Q: A lone tryptophan sits on a helix beside the strands that make up much of this site on inositol-polyphosphate 5-phosphatase from Oppiella nova.

The target is: MCVLMSSVKALLVTANVGSLFAAAEDNSEPLLLSWIARFKDTLLSLRPQFVALHCQEVGGKSEVESRRTPPFVRALLNAFSEQDFPSARLFVDQLLSRDDAFTALANAYFVHKSLAENAFIFNFKEQRFESVGGREVHSGDIEDNAFKDKRKFPQHFFPQCQWSRKGFMRTRWRLREGVAFDLINVHL

The starting 64-residue minibinder is: RVSIYRKGDVYVVIVPVDDGDEKRYIIVPVPKKDSDSPFFGIAVLDLTSDPDEVKLPGFRRVEL

Structure prediction before any mutation:
């Protein structure tokens, strides 16, 4: 019997993390660590094979707050590495200098060892899927990265926001022999 | 046809798409607006080759 039983358990998380950066003078580290520790408990309970973490307001609104982004990324990478996720793709928009493009979105994707060689991310420039192995972190100016489609919503959609960071970041995946799917991180 | 799934205050929108060559899903985990604390939405998704077989344990499909 050829029943397609190749399902993949995927954990999808969306989180506005701005308060973790804005509250963060000397006291933010316990909040970040507590927030990340919830993933460890969740991973042990659900045992997903693929994790998509979509974060909004990463790095706060200032260069001082944005300095906390590298330790945040490092703590995430460590937490998932400890749980047998050797492969990852992170796309972290930290282009604070470009009001017409900056969204402060971060898309983080972690692939469990059980999917080794069977997770594929779409290259939007080359229009093909490419296998995911190892960890790649793309942070800062990611405008030209081929593995995501990021758009900032026009500023006039949000006239009450002095500095809008609203937009989306889309990636496209195929896991094993499954149907391809887009994952959209959106901040409205 | 767009499907909206809900568990508590967590929503996931799923849109099937046919690009001519290949069918796929668009999946949008919906963020919670204007929270004083980090929002932590969790959805478990079983992905199969059948676009009508997407499973979200603990979520209910929203009618309309």
């Amino acid at each position: 019997m050829c029943v397609l039983m190749s399902s993949v358990k995927a954990l999808l998380v969306t989180a506005n993390v701005g308060s973790l950066f804005a509250a963060a003078e000397d006291n933010s580290e316990p909040l970040l660590l507590s927030w990340i520790a919830r993933f460890k408990d969740t991973l042990l309970s659900l045992r997903p094979q693929f994790v998509a973490l979509h974060c909004q307001e990463v790095g706060g609104k200032s260069e001082v707050e944005s300095r906390r982004t590298p330790p945040f990324v490092r703590a995430l990478l460590n937490a998932f590495s400890e749980q047998d996720f050797p492969s990852a793709r992170l796309f972290v928009d930290q282009l604070l200098s470009r009001d017409d493009a900056f969204t402060a979105l971060a898309n983080a994707y972690f692939v469990h060892k059980s999917l080794a060689e069977n997770a594929f991310i779409f290259n939007f420039k080359e229009q093909r899927f490419e296998s995911v192995g190892g960890r790649e972190v793309h942070s800062g100016d990611i405008e030209d990265n081929a593995f995501k489609d990021k758009r900032k919503f026009p500023q006039h959609f949000f006239p009450q926001c002095q500095w809008s960071r609203k937009g989306f970041m889309r990636t496209r995946w195929r896991l094993r022999e499954g149907v391809a799917f887009d994952l959209i991180n959106v901040h409205l | 046809r767009v499907s909206i799934y809900r568990k508590g205050d967590v929503y996931v929108v799923i849109v099937p798409v046919d690009d001519g060559d290949e069918k796929r899903y668009i999946i949008v985990p919906v963020p919670k607006k204007d929270s004083d604390s980090p929002f932590f939405g969790i959805a478990v998704l079983d992905l199969t080759s059948d676009p009508d077989e997407v499973k979200l344990p603990g979520f209910r499909r929203v009618e309309l």

How do they meet?

A: The structures and all effects on binding come from prediction, not measurement. The binder's third strand pairs with the target backbone from Ala180 to Ile184, and its fourth with the stretch from Val8 to Thr14. Each candidate is compared with its parent, the best design so far.

Q: What does Ile42→Pro do in the fourth strand?

A: Ile42 rests against target Leu11. The substitution is computed to be neutral, so the parent stays. Proline meets target Leu46 instead, and binder Gly41 loses its backbone hydrogen bond to target Thr14; these changes may offset each other.

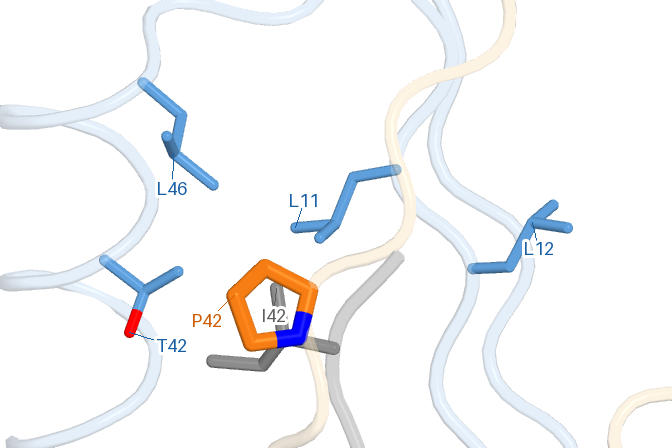
Ile42→Pro, with the old side chain gray, the new one orange, and target Leu11, Leu12, Thr42 and Leu46 blue. Here and below, any dashes link polar atoms that lie close in one sampled model; some don't hold up in repeat predictions, and the text doesn't count them.

Q: And Phe39→His with Gly41→Ala?

A: The binder's loop residue Phe39 grazes target Thr14, Ala15 and Asn16, while Gly41 bonds to the Thr14 backbone. Predicted binding hardly moves, and neither is kept. His39 takes over the Thr14 bond and Ala41 pairs with target Leu12, apparently an equivalent arrangement.

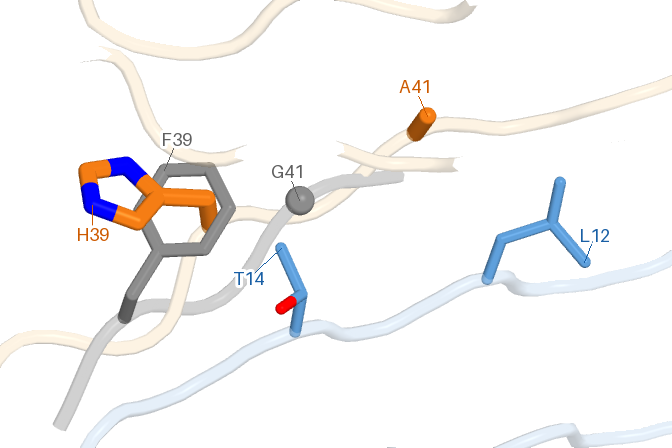
Phe39→His and Gly41→Ala near target Leu12 and Thr14, with the old binder overlaid on the new pose.

Q: What about Leu45→Val with Asp46→Glu?

A: In the fourth strand, Leu45 pairs with target Ala10 and leans on Leu12, while Asp46 skims target Ser7, Val8 and Lys9. This candidate is a predicted gain and becomes the parent. Val45 keeps leucine's contacts, Glu46 brushes target Val8, and binder Ile42 slips off target Leu11. Valine's preference for strands may help, but neither substitution can be credited alone.

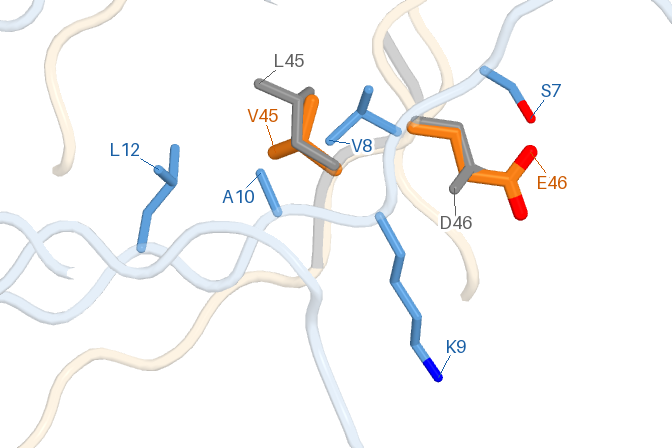
Leu45→Val and Asp46→Glu beside target Ser7, Val8, Lys9, Ala10 and Leu12.

Q: How does Leu64→Val fare?

A: The binder's terminal leucine has no lasting contact with the target. No real change is predicted, and the parent stands. Valine is likewise out of reach, which probably explains it.

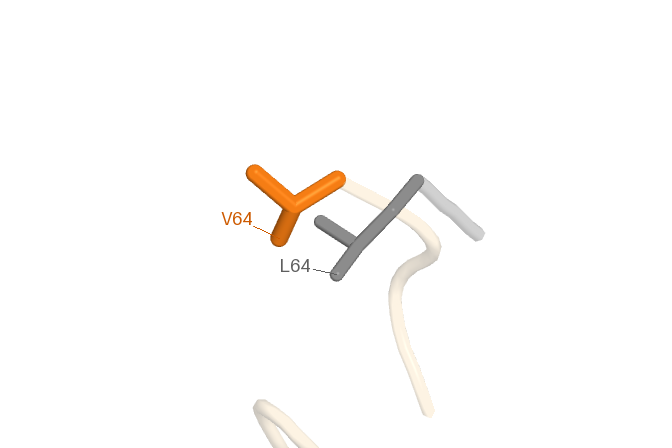
Leu64→Val, with no target residue near enough to draw.

Q: What follows from Glu22→Gln with Glu46→Leu?

A: Glu22, in a loop, lightly touches target Arg174, as Glu46 does target Val8. The pair is computed to be strongly unfavorable and is dropped. The binder cannot be placed reliably, so its new contacts are unknown. Removing negative charge near target Arg174 and Lys9 might matter, but that is conjecture.

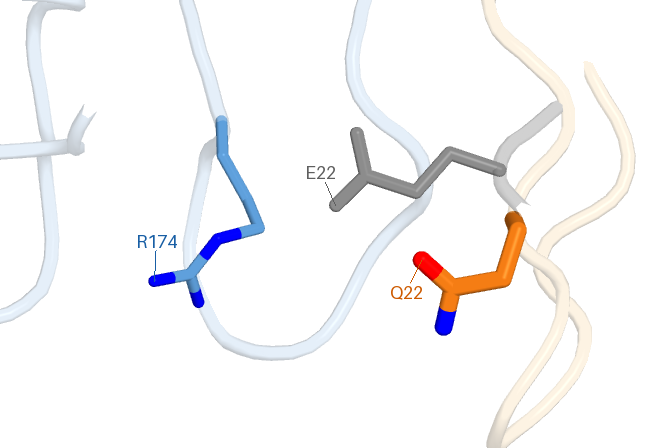
Glu22→Gln with target Arg174.

Q: And Val30→Asn, just past the third strand?

A: Val30 makes only glancing contact with target Thr14. The result is a large predicted loss, so valine stays. Asparagine skims target Thr14 and Val186, while binder Pro31 comes away from Val186. A polar side chain here may unsettle the loop that positions Pro31.

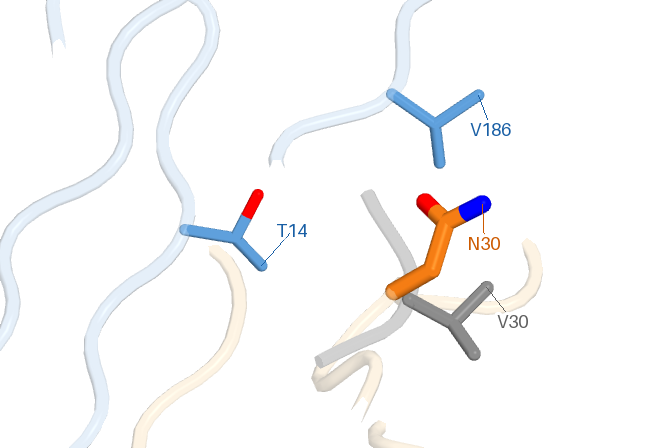
Val30→Asn near target Thr14 and Val186.

Q: What happens with Ile27→Val and Pro51→Ile?

A: Ile27 lies against target Phe181 and Leu183, with backbone bonds to Asp182 and Ile184; Pro51, in a loop, touches target Val179. Together they are computed to be unfavorable, and both are discarded. Val27 retains everything except Phe181, and Ile51 still meets Val179. The shorter side chain or a loosened loop could be responsible.

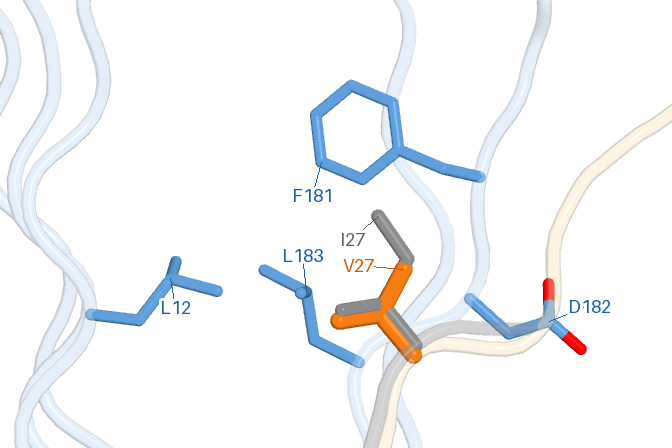
Ile27→Val among target Leu12, Phe181, Asp182 and Leu183.

Q: What does Pro38→Val do?

A: This loop proline sits against target Leu20 and Trp35, the site's tryptophan. Replacing it brings a predicted loss, so it remains. Valine reaches the same partners, and binder Ile42 regains target Leu11, so the contacts do not explain the result. Proline's rigidity may be useful here.

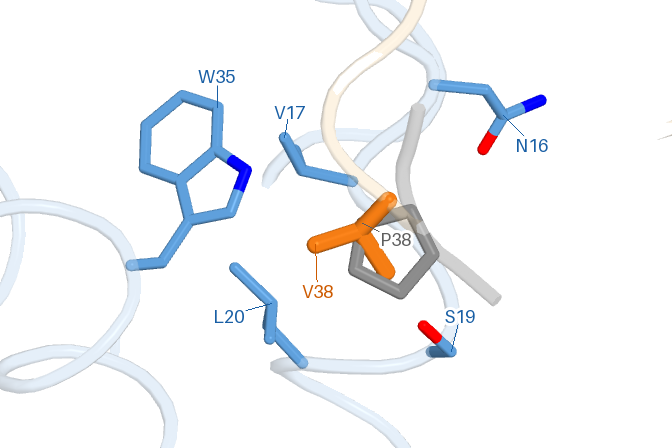
Pro38→Val with target Asn16, Val17, Ser19, Leu20 and Trp35.

Q: And Tyr25→Pro in the third strand?

A: Tyr25 leans on target Val179 and makes backbone bonds to Ala180 and Asp182. The substitution is computed to be favorable and is carried forward. Proline, lacking an amide hydrogen, gives up the Ala180 bond but keeps Asp182 and settles against target Phe181. Binder Arg24 also reaches Phe181, and Thr48 bonds to the backbones of target Ser6 and Gly178, though Ile27 leaves Phe181 and Pro38 leaves target Leu20. The ring may fix the strand in a shape that suits this end of the site.

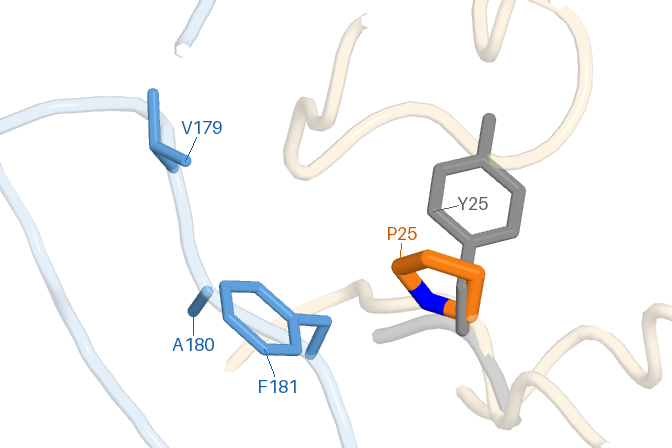
Tyr25→Pro beside target Val179, Ala180 and Phe181.

Q: How about Ser49→Tyr with Glu53→Trp?

A: Both are loop positions. Ser49 hydrogen-bonds to the backbone of target Gly178, Val179 and Ala180; Glu53 has no stable partner. A large predicted loss leaves the parent in place. Tyr49 contacts target Ser6, Glu177 and Gly178 without the Val179 and Ala180 bonds, and Trp53 rests on Val179. Among other shifts, binder Thr48 loses its Gly178 bond. The added bulk plausibly disrupts a close-fitting polar network, though either substitution could contribute.

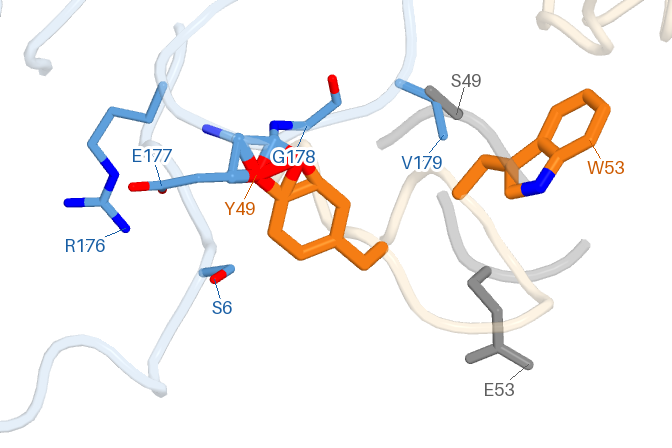
Ser49→Tyr and Glu53→Trp near target Ser6, Arg176, Glu177, Gly178 and Val179, with the old binder overlaid on the new pose.

Q: What of Phe40→Tyr with Val45→Leu?

A: Phe40 reaches from a loop to target Val13, Ala15 and Trp35, while Val45 holds target Ala10 and Leu12. This candidate is computed to be unfavorable and is set aside. Leu45 keeps those contacts, but Tyr40 only grazes target Thr14 and Ala15, and other contacts rearrange. The hydroxyl may suit this hydrophobic patch poorly, although restoring leucine could also cost something.

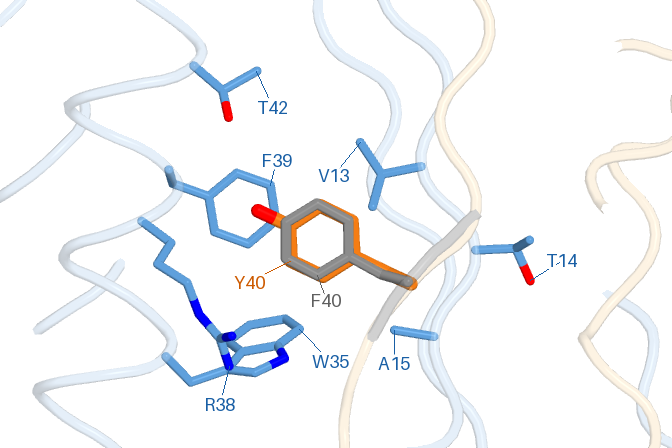
Phe40→Tyr with target Val13, Thr14, Ala15, Trp35, Arg38, Phe39 and Thr42.

Q: And Ile26→Val with Glu63→Lys?

A: Ile26, in the third strand, lies across target Asp182 and Ile184; Glu63 makes no persistent contact. The prediction is essentially level, so neither is adopted. Val26 keeps both partners and Lys63 stays free. Binder Pro38 and Phe39 pick up target Leu20 and Trp35 respectively, without evident benefit.

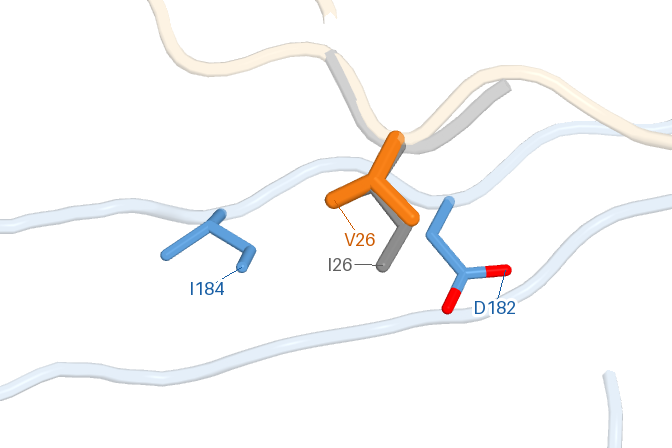
Ile26→Val against target Asp182 and Ile184.

Q: What does Pro29→Ala do?

A: Pro29 ends the third strand against target Leu12 and Thr14. The change is computed to be neutral, and proline is retained. Alanine keeps only Thr14, and binder Pro31 loses target Gln56, suggesting that the missing contacts contribute little.

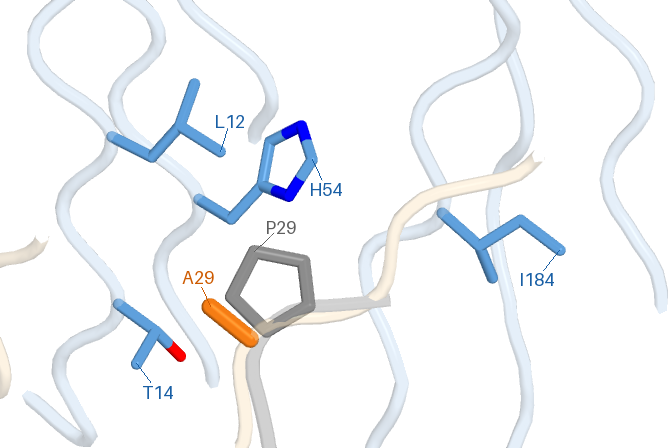
Pro29→Ala among target Leu12, Thr14, His54 and Ile184.

Q: How do Val28→Thr and Gly41→Gln fare together?

A: Val28 touches target Ile184 and Val186, and Gly41 pairs with target Thr14. Neither gain nor loss is predicted, so the parent continues. Threonine, shaped like valine, keeps the same partners. Gln41 preserves the backbone bond and adds packing against Thr14, while binder Phe40 reaches target Arg38. Intact strand pairing may explain the tolerance.

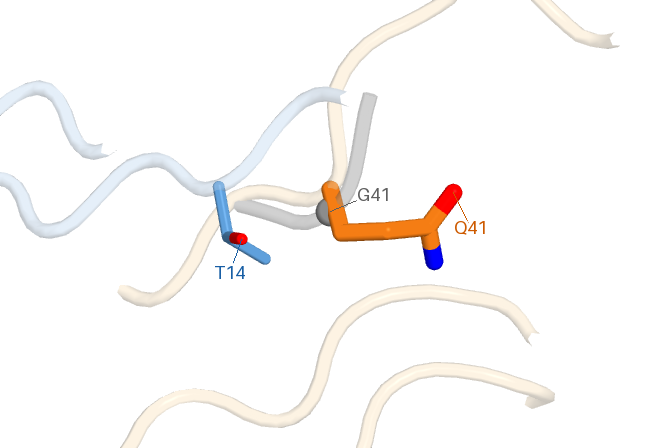
Gly41→Gln beside target Thr14.

Q: What about Ile26→Val alone?

A: The parent's Ile26 still rests on target Asp182 and Ile184. Predicted binding is about the same, and isoleucine stays. Valine covers both residues, so the extra carbon seems dispensable.

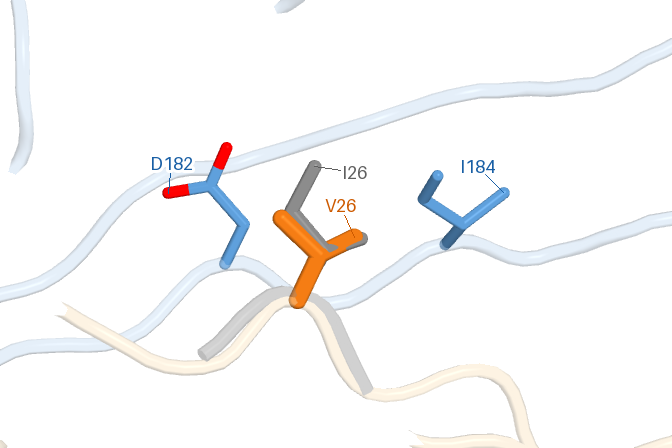
Ile26→Val with target Asp182 and Ile184.

Q: And Val44→Leu?

A: Val44, in the fourth strand, meets target Lys9 and Leu46. This candidate is computed to be on a par with the parent and is not kept. Leucine touches the same residues, apparently finding room but nothing more to grip.

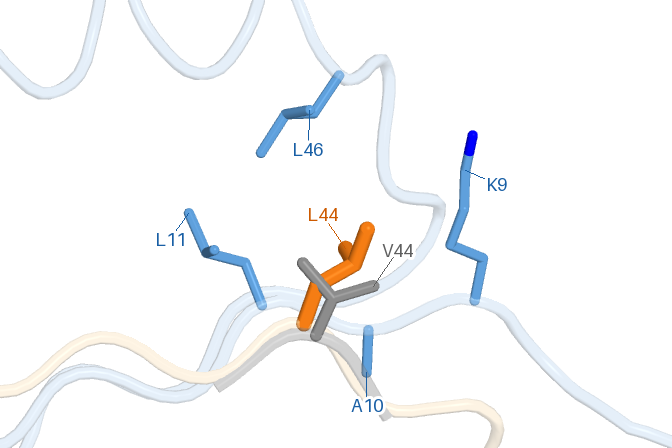
Val44→Leu near target Lys9, Ala10, Leu11 and Leu46.

Q: Which design comes out best overall?

A: The one carrying Tyr25→Pro, Leu45→Val and Asp46→Glu, a large predicted gain over the start.

Its sequence is: RVSIYRKGDVYVVIVPVDDGDEKRPIIVPVPKKDSDSPFFGIAVVELTSDPDEVKLPGFRRVEL

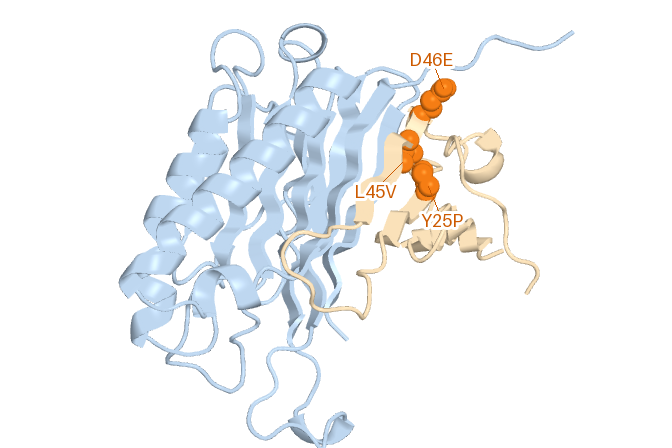
The final complex, with the target pale blue, the binder pale orange, and side chains that differ from the start as orange spheres.

Q: What does this target want from a binder?

A: The predictions favor backbone pairing along two target strands. Binder Pro25 and Ile27 bond to the stretch from Asp182 to Ile184, while binder Gly41, Ala43, Val45 and Leu47 pair with target Thr14, Leu12, Ala10 and Val8. Mostly hydrophobic side chains cover these strands. Proline at 25, against target Phe181, is the only predicted gain traced to a single substitution; valine at 45 and glutamate at 46 are favored as a pair.

In the binder's loops, the predictions favor valine over asparagine at 30 and proline over valine at 38. Less certainly, because the evidence comes from paired substitutions, they favor phenylalanine at 40 beside target Trp35, a small hydrogen-bonding serine at 49, and keeping Ile27 and Pro51. They argue against placing bulky aromatics at 49 and 53 together, or removing both acids at 22 and 46. Binder positions 26, 28, 29, 39, 41, 42, 44, 63 and 64 accept the substitutions tried, with no predicted gain.